# Fitting a nanobody to uracil phosphoribosyltransferase

A glutamate on a helix of the Thermoprotei uracil phosphoribosyltransferase is the landmark of this site: it hydrogen-bonds to the backbone of the starting nanobody's CDR2 loop. Nearby, CDR3 runs along the target's N-terminal strand.

Target: MPLFVLSKPITLHFLTQLRSKNTDQITFRKTLVRLGRIIGYEILNMLDYNIIEVETPLGVKAKGVYIYDLENIVIISILRAATPLVEGLLKALPTARLGVIAASRKETQVNLGYPKEMEVEIFYNKIPEINIKDNVIIADPMIATASTMLKALNIIKDKKPKRIFIVSIIISEYGLKRILESYPDVNIITVSIDPELDNRGYILPGLGDAGDRAFG

Starting nanobody: QVQLVESGGGLVQAGGSLRLSCAASGSLSDFLMVGWYRQAPGKQRELVAAIIGARLEYYADSVKGRFTISRGNAKNTVYLQMNSLSVEDTAVYYCAAIGYGGVNIFAADNENAYWGQGTQVTVSS

Structure prediction before any mutation:
Amino acid sequence: MPLFVLSKPITLHFLTQLRSKNTDQITFRKTLVRLGRIIGYEILNMLDYNIIEVETPLGVKAKGVYIYDLENIVIISILRAATPLVEGLLKALPTARLGVIAASRKETQVNLGYPKEMEVEIFYNKIPEINIKDNVIIADPMIATASTMLKALNIIKDKKPKRIFIVSIIISEYGLKRILESYPDVNIITVSIDPELDNRGYILPGLGDAGDRAFG
Amino acid sequence: QVQLVESGGGLVQAGGSLRLSCAASGSLSDFLMVGWYRQAPGKQRELVAAIIGARLEYYADSVKGRFTISRGNAKNTVYLQMNSLSVEDTAVYYCAAIGYGGVNIFAADNENAYWGQGTQVTVSS
């Protein structure tokens, strides 16, 4: 089961900035971009590569590596909070093609509170062509109930890509369990696994609402 | 750093039960994961059960419903209750604690993993 918790000092330093209530909007966005770039480099280390030779300006060959999967990357942004995270991913994966998915709570369940297995509806879906050579990265900085992510995974799994990566900054224990049970073959990359959801579906301790903190 | 010592292994007849204990030299509550791996002869070490974060329990499909992982009250102990044992459960069982600073928390070569020496579980038919 491929679960990656990026818990090195630099990623935890940036996570601390995101968590702090005192971090302003510009710093919050920039920190998400920096984390996205770091995560993108970690994904590169998981991709397939060839051993190659290159000739230096001195006319001598050196052994090297070429990550050929780099040319077959699709990034799916879960709007709106993933936007700066995906900007960072694109810095590490500049040839990646980009898609977007937006979802909202289904209107048919009124006045019943905020259930952990919340029903969501995808109301916008614009993704590029995906085939068996593609590595697909689905990015959402906060995975709370995982309801949106599970629907996105269902769409992407049907296209039979080479690999699926989930990228988050914080995933709840509840959301993680749901993904592991339904999609055990997906690569999950996060900085933190947080223990709780509140009755509104917010991750605790979390960092608040990432969309509001990044954009207002 | 933490030192981990497993106990409770031994010989048991198929259908029987064993309870493994892992005693840590310090608190396990600050680790990203604490859990149990096993390695059968000629096979790779595999994750059996874990507590991820505060309370998320994970079980390999081969042991779901038969094994239960739990923490001790003193925060320095982890248990594996193994019920309905079969010969396929015969292995050396290892306690592990996965700290911060690693990348793949499930990898056996995680640089921030602390391992016990292992305890043999043998299930006879």

All structures and effects here are computed predictions, so real binding may differ. Numbering is sequential along each chain, with no antibody scheme. Each mutant is made from, and compared with, the best design so far, called the parent. Changes are always in the binder.

## 1. G53A

This CDR2 change is predicted to leave binding about the same, so the parent stays. Glycine only grazes target E173, whereas alanine's methyl rests against E173 and I193. However, CDR3 loses backbone hydrogen bonds to target V5 and S7, which may offset the gain.

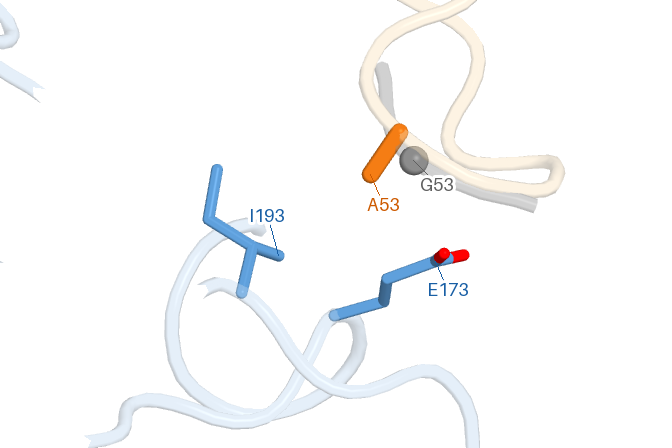
G53A beside target E173 and I193, with the old side chain gray, the new one orange and target residues blue. Only one of the repeated predictions is pictured each time, with dashes for its possible hydrogen bonds; a bond that most other predictions lack is treated as absent in the text.

## 2. G102Y and I105V

Together, these CDR3 changes are predicted to improve binding, and both carry forward. Position 102 trades a backbone hydrogen bond to target S7 for tyrosine contacts with L6, K8, T11 and E42. Binder V105 pairs its backbone with target L3, though the contact with V5 drops out. Either broader coverage or better strand pairing could be responsible.

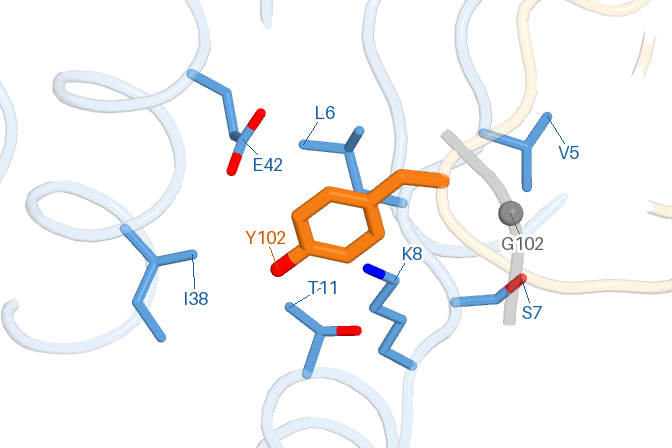
G102Y among target L6, S7, K8, T11 and E42.

## 3. Y100R and Y102N

This mutant is expected to be a much stronger binder and becomes the parent. Arginine at 100 touches target S7, as tyrosine does. Asparagine at 102 still meets target L6 and K8 and adds hydrogen bonds to E42 and the S7 backbone, while binder N104 gains one to the target L3 backbone. A small amide probably suits these polar partners better than a ring, although arginine may also contribute.

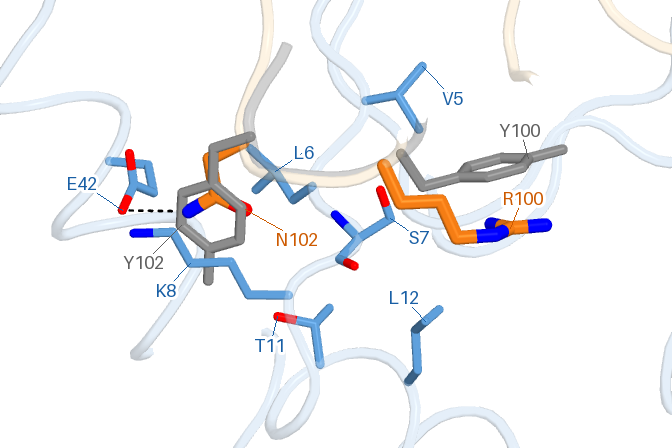
Y100R and Y102N with target L6, S7, K8, L12 and E42.

## 4. A54V and V105T

The pair is predicted to impair binding and is dropped. Valine at 54 adds contact with target P195. Threonine at 105 adds a hydrogen bond to the target L3 backbone but leaves V5, and binder G101 and V103 lose their backbone pairing. A hydroxyl may fit poorly beside these nonpolar side chains.

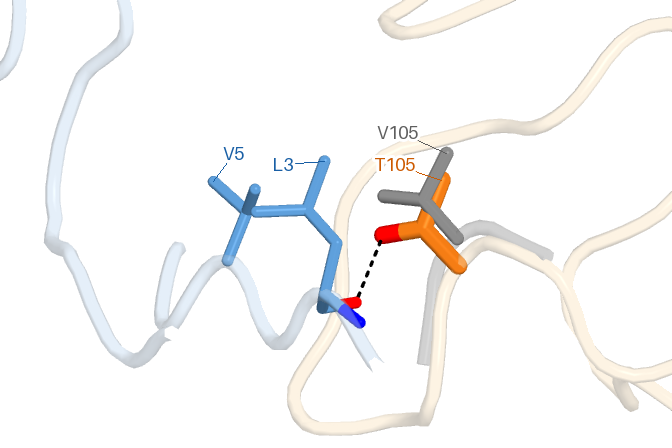
V105T next to target L3 and V5.

## 5. N104Y

Tyrosine here is expected to make a weaker binder, so asparagine stays. The parent's N104 touches target P2 and F4 and hydrogen-bonds to the L3 backbone, whereas tyrosine keeps only F4. Binder N102 also loses its bond to target S7, suggesting that the amide at 104 helps align the loop.

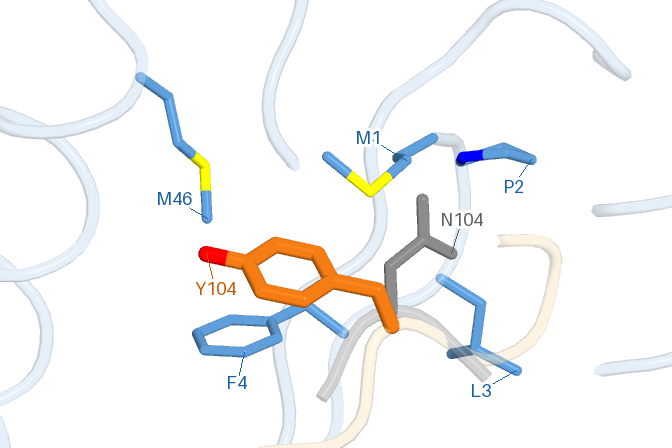
N104Y near target P2, L3 and F4.

## 6. I52R and G101R

These changes are predicted to impair binding severely, and neither is kept. In the parent, I52 lies against target L3 and G101 makes backbone hydrogen bonds with target S7. The mutant cannot be placed reliably, so its contacts are unknown. A charge beside leucine or crowding at the glycine could be the cause.

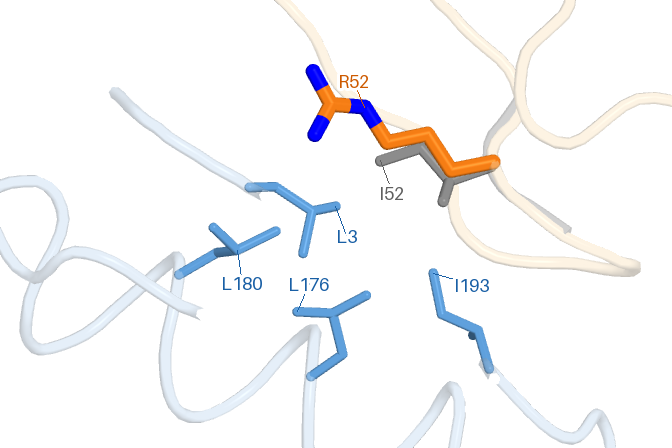
I52R overlaid on the parent's pose, with target L3, L176, L180 and I193.

## 7. R55K and V105I

Predicted binding hardly moves, and the parent stands. Lysine at 55 preserves the salt bridge to target E196 but loses arginine's hydrogen bond to the P195 backbone. Isoleucine at 105 meets target L3 and V5 just as valine does, as befits a conservative swap.

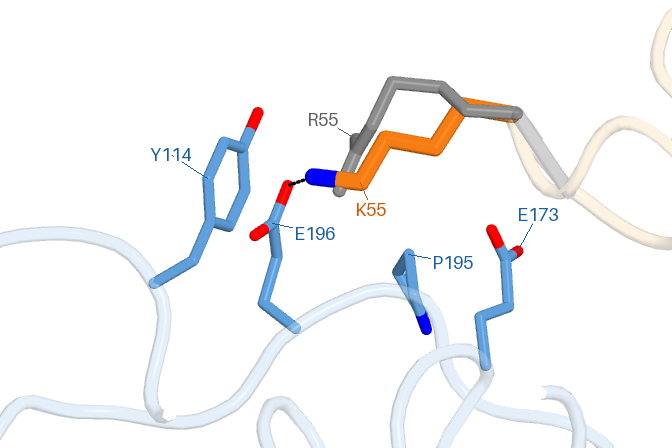
R55K with target E173, P195 and E196.

## 8. V103G

Removing this CDR3 side chain is predicted to improve binding, giving a new parent. Valine pairs its backbone with target V5, while glycine merely brushes L3 and F4. Binder R100 does gain contact with target L12, but the contacts do not clearly explain the result. Glycine's flexibility may let the loop settle with less strain.

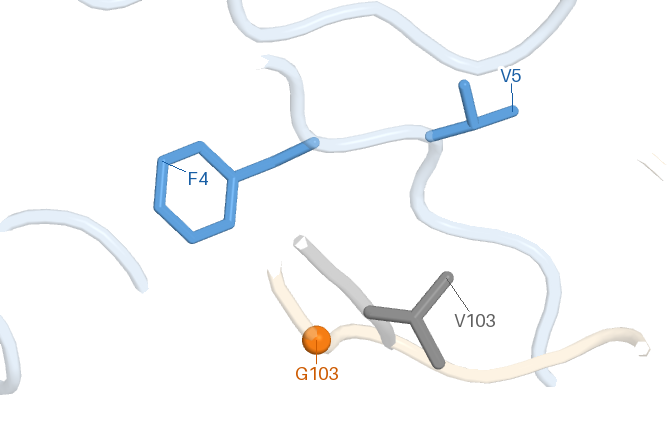
V103G beside target F4 and V5.

## 9. I52N and G101F

A far weaker binder is expected from this pair, which is discarded. The parent's I52 sits loosely by target L3, L176, L180 and I193, and its G101 backbone bonds to target S7. No dependable arrangement emerges for the mutant. As in mutant 6, polarity at 52 arrives with bulk at 101, so their effects cannot be separated.

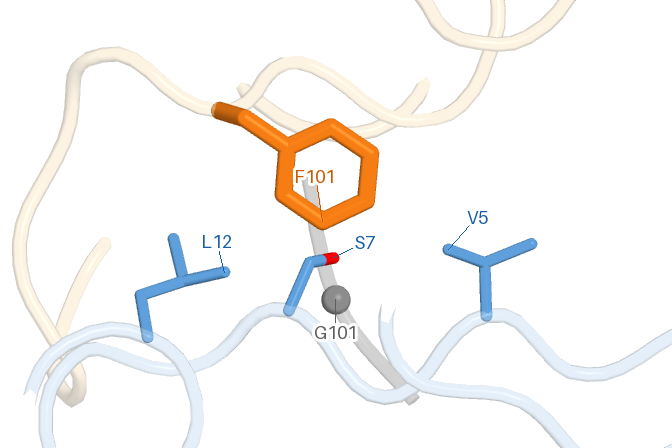
G101F overlaid on the parent's pose, with target V5, S7 and L12.

## 10. R55K

On its own, this change is predicted to make little difference to binding, and arginine remains. Lysine again holds target E173 through its backbone and E196 through its charge. The lost hydrogen bond to target P195 therefore looks dispensable.

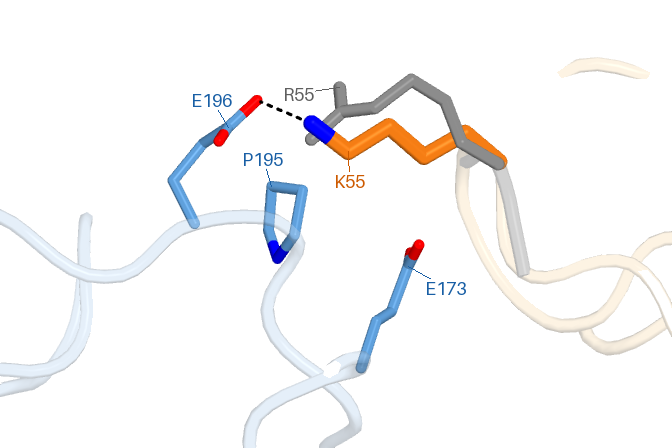
R55K alongside target E173, P195 and E196.

## 11. A54R and F106M

This mutant is expected to bind about as well as the parent and is not adopted. Arginine at 54 adds contact with target P195 and a salt bridge to E196. Methionine at 106 keeps target M1 and L3 but misses L180, and binder Y58 leaves M1. Gains and losses may cancel, or each may be small.

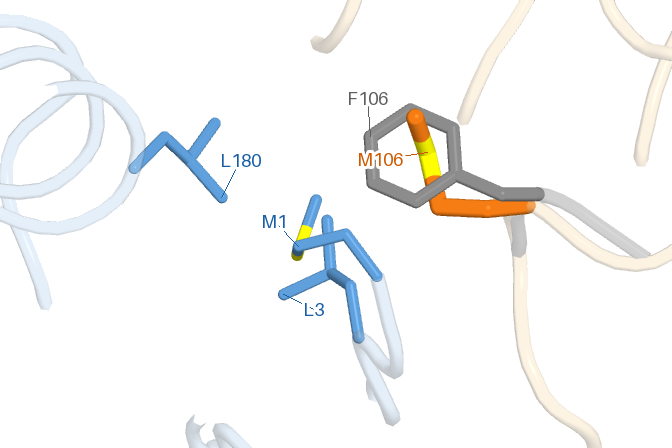
F106M with target M1, L3 and L180.

## 12. R55T and V105L

No real shift in binding is predicted, so the parent stays. Threonine at 55 gives up target P195 and E196 for an added hydrogen bond to E173. Leucine at 105 keeps valine's contacts with target L3 and V5, suggesting that nonpolar character matters more there than exact shape.

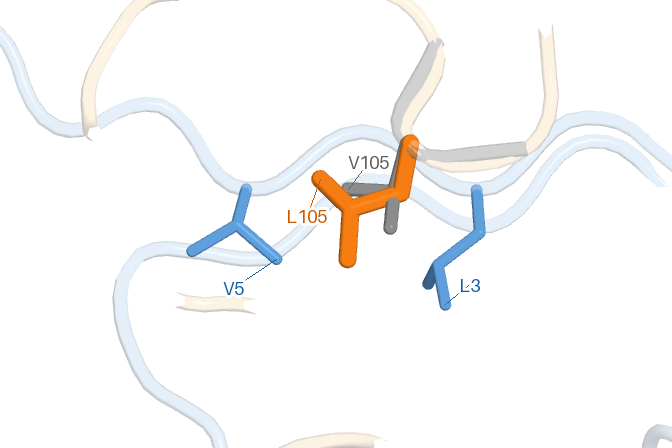
V105L against target L3 and V5.

## 13. A54Y and R55N

These changes are predicted to be roughly neutral for binding and are not carried forward. Tyrosine at 54 reaches target P195, while asparagine at 55 loses arginine's links to P195 and E196. Both positions keep their backbone hydrogen bonds to target E173, which may matter more than the salt bridge.

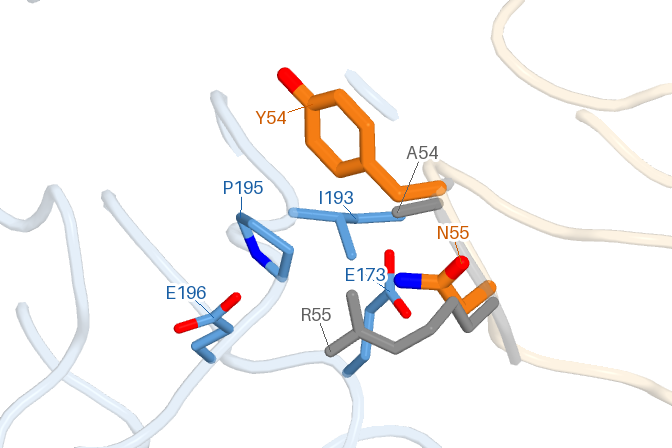
A54Y and R55N near target E173, I193, P195 and E196.

## 14. I52T and G53D

This CDR2 pair is predicted to impair binding greatly and is rejected. Threonine at 52 only skims target E173, and aspartate at 53 finds no stable partner. Binder A54 loses its bond to E173, and binder R55 its salt bridge to target E196. Repulsion between aspartate and E173 is plausible, as is a cost for removing the nonpolar isoleucine.

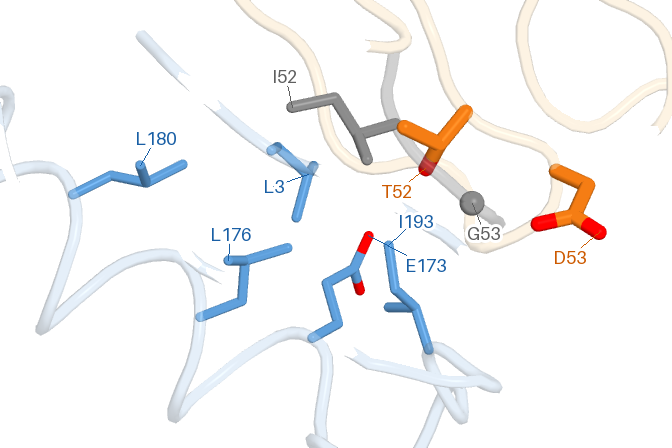
I52T and G53D with target L3, E173, L176, L180 and I193.

## 15. Y58P and F106R

The mutant is expected to be a much weaker binder, leaving the parent in place. Proline at 58 loses tyrosine's contact with target M1, and arginine at 106 keeps L3 but loses M1 and L180. Proline may distort the edge of CDR2, and a charge may be unwelcome on this hydrophobic patch.

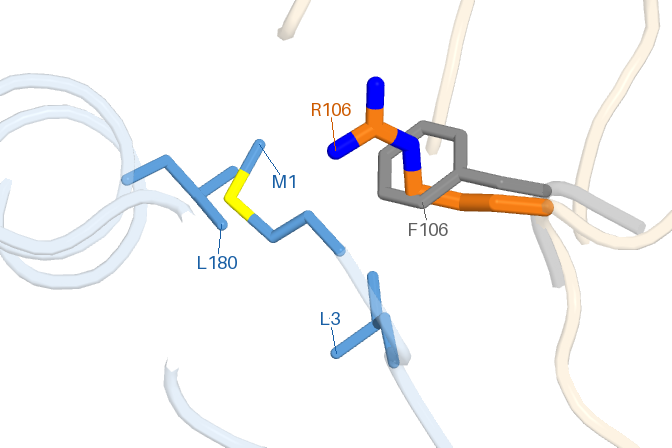
F106R beside target M1, L3 and L180.

## The final design and what the target favors

Mutant 8 is the best overall. It carries Y100R, G102N, V103G and I105V relative to the start, has a confidently modelled interface, and is expected to be a much stronger binder than the starting nanobody.

Final nanobody: QVQLVESGGGLVQAGGSLRLSCAASGSLSDFLMVGWYRQAPGKQRELVAAIIGARLEYYADSVKGRFTISRGNAKNTVYLQMNSLSVEDTAVYYCAAIGRGNGNVFAADNENAYWGQGTQVTVSS

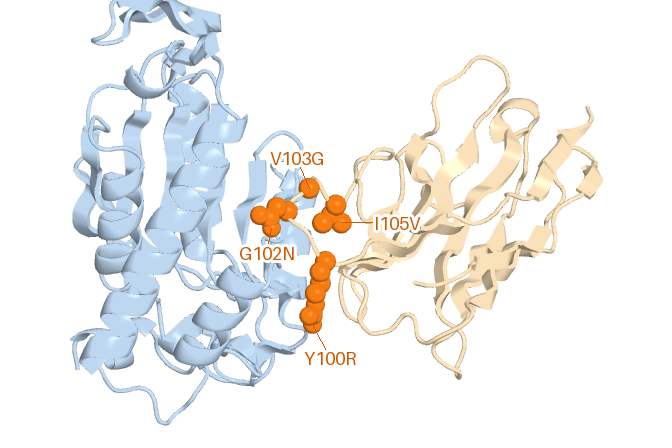
The final complex, with the target pale blue, the binder pale orange and side chains that differ from the start as orange spheres.

Along the target's N-terminal strand and the loop after it, the predictions favor hydrogen-bonding asparagines at binder positions 102 and 104, with glycines at 101 and 103. Arginine at 100 belongs to this combination, though its own contribution is untested. Position 105 suits valine, isoleucine or leucine, and 106 suits a large nonpolar side chain that, with binder Y58, covers target M1.

In CDR2, the predictions favor keeping the backbone of 54 to 56 bonded to target E173, with binder L56 against the helix. Side chains at 54 and 55 can vary considerably, while 52 is best left as isoleucine and 53 small and neutral.

The changes to avoid are tyrosine at 104 and, judging only from paired changes, polar residues at 52 or 105, an acid at 53, proline at 58, bulk at 101 and arginine at 106.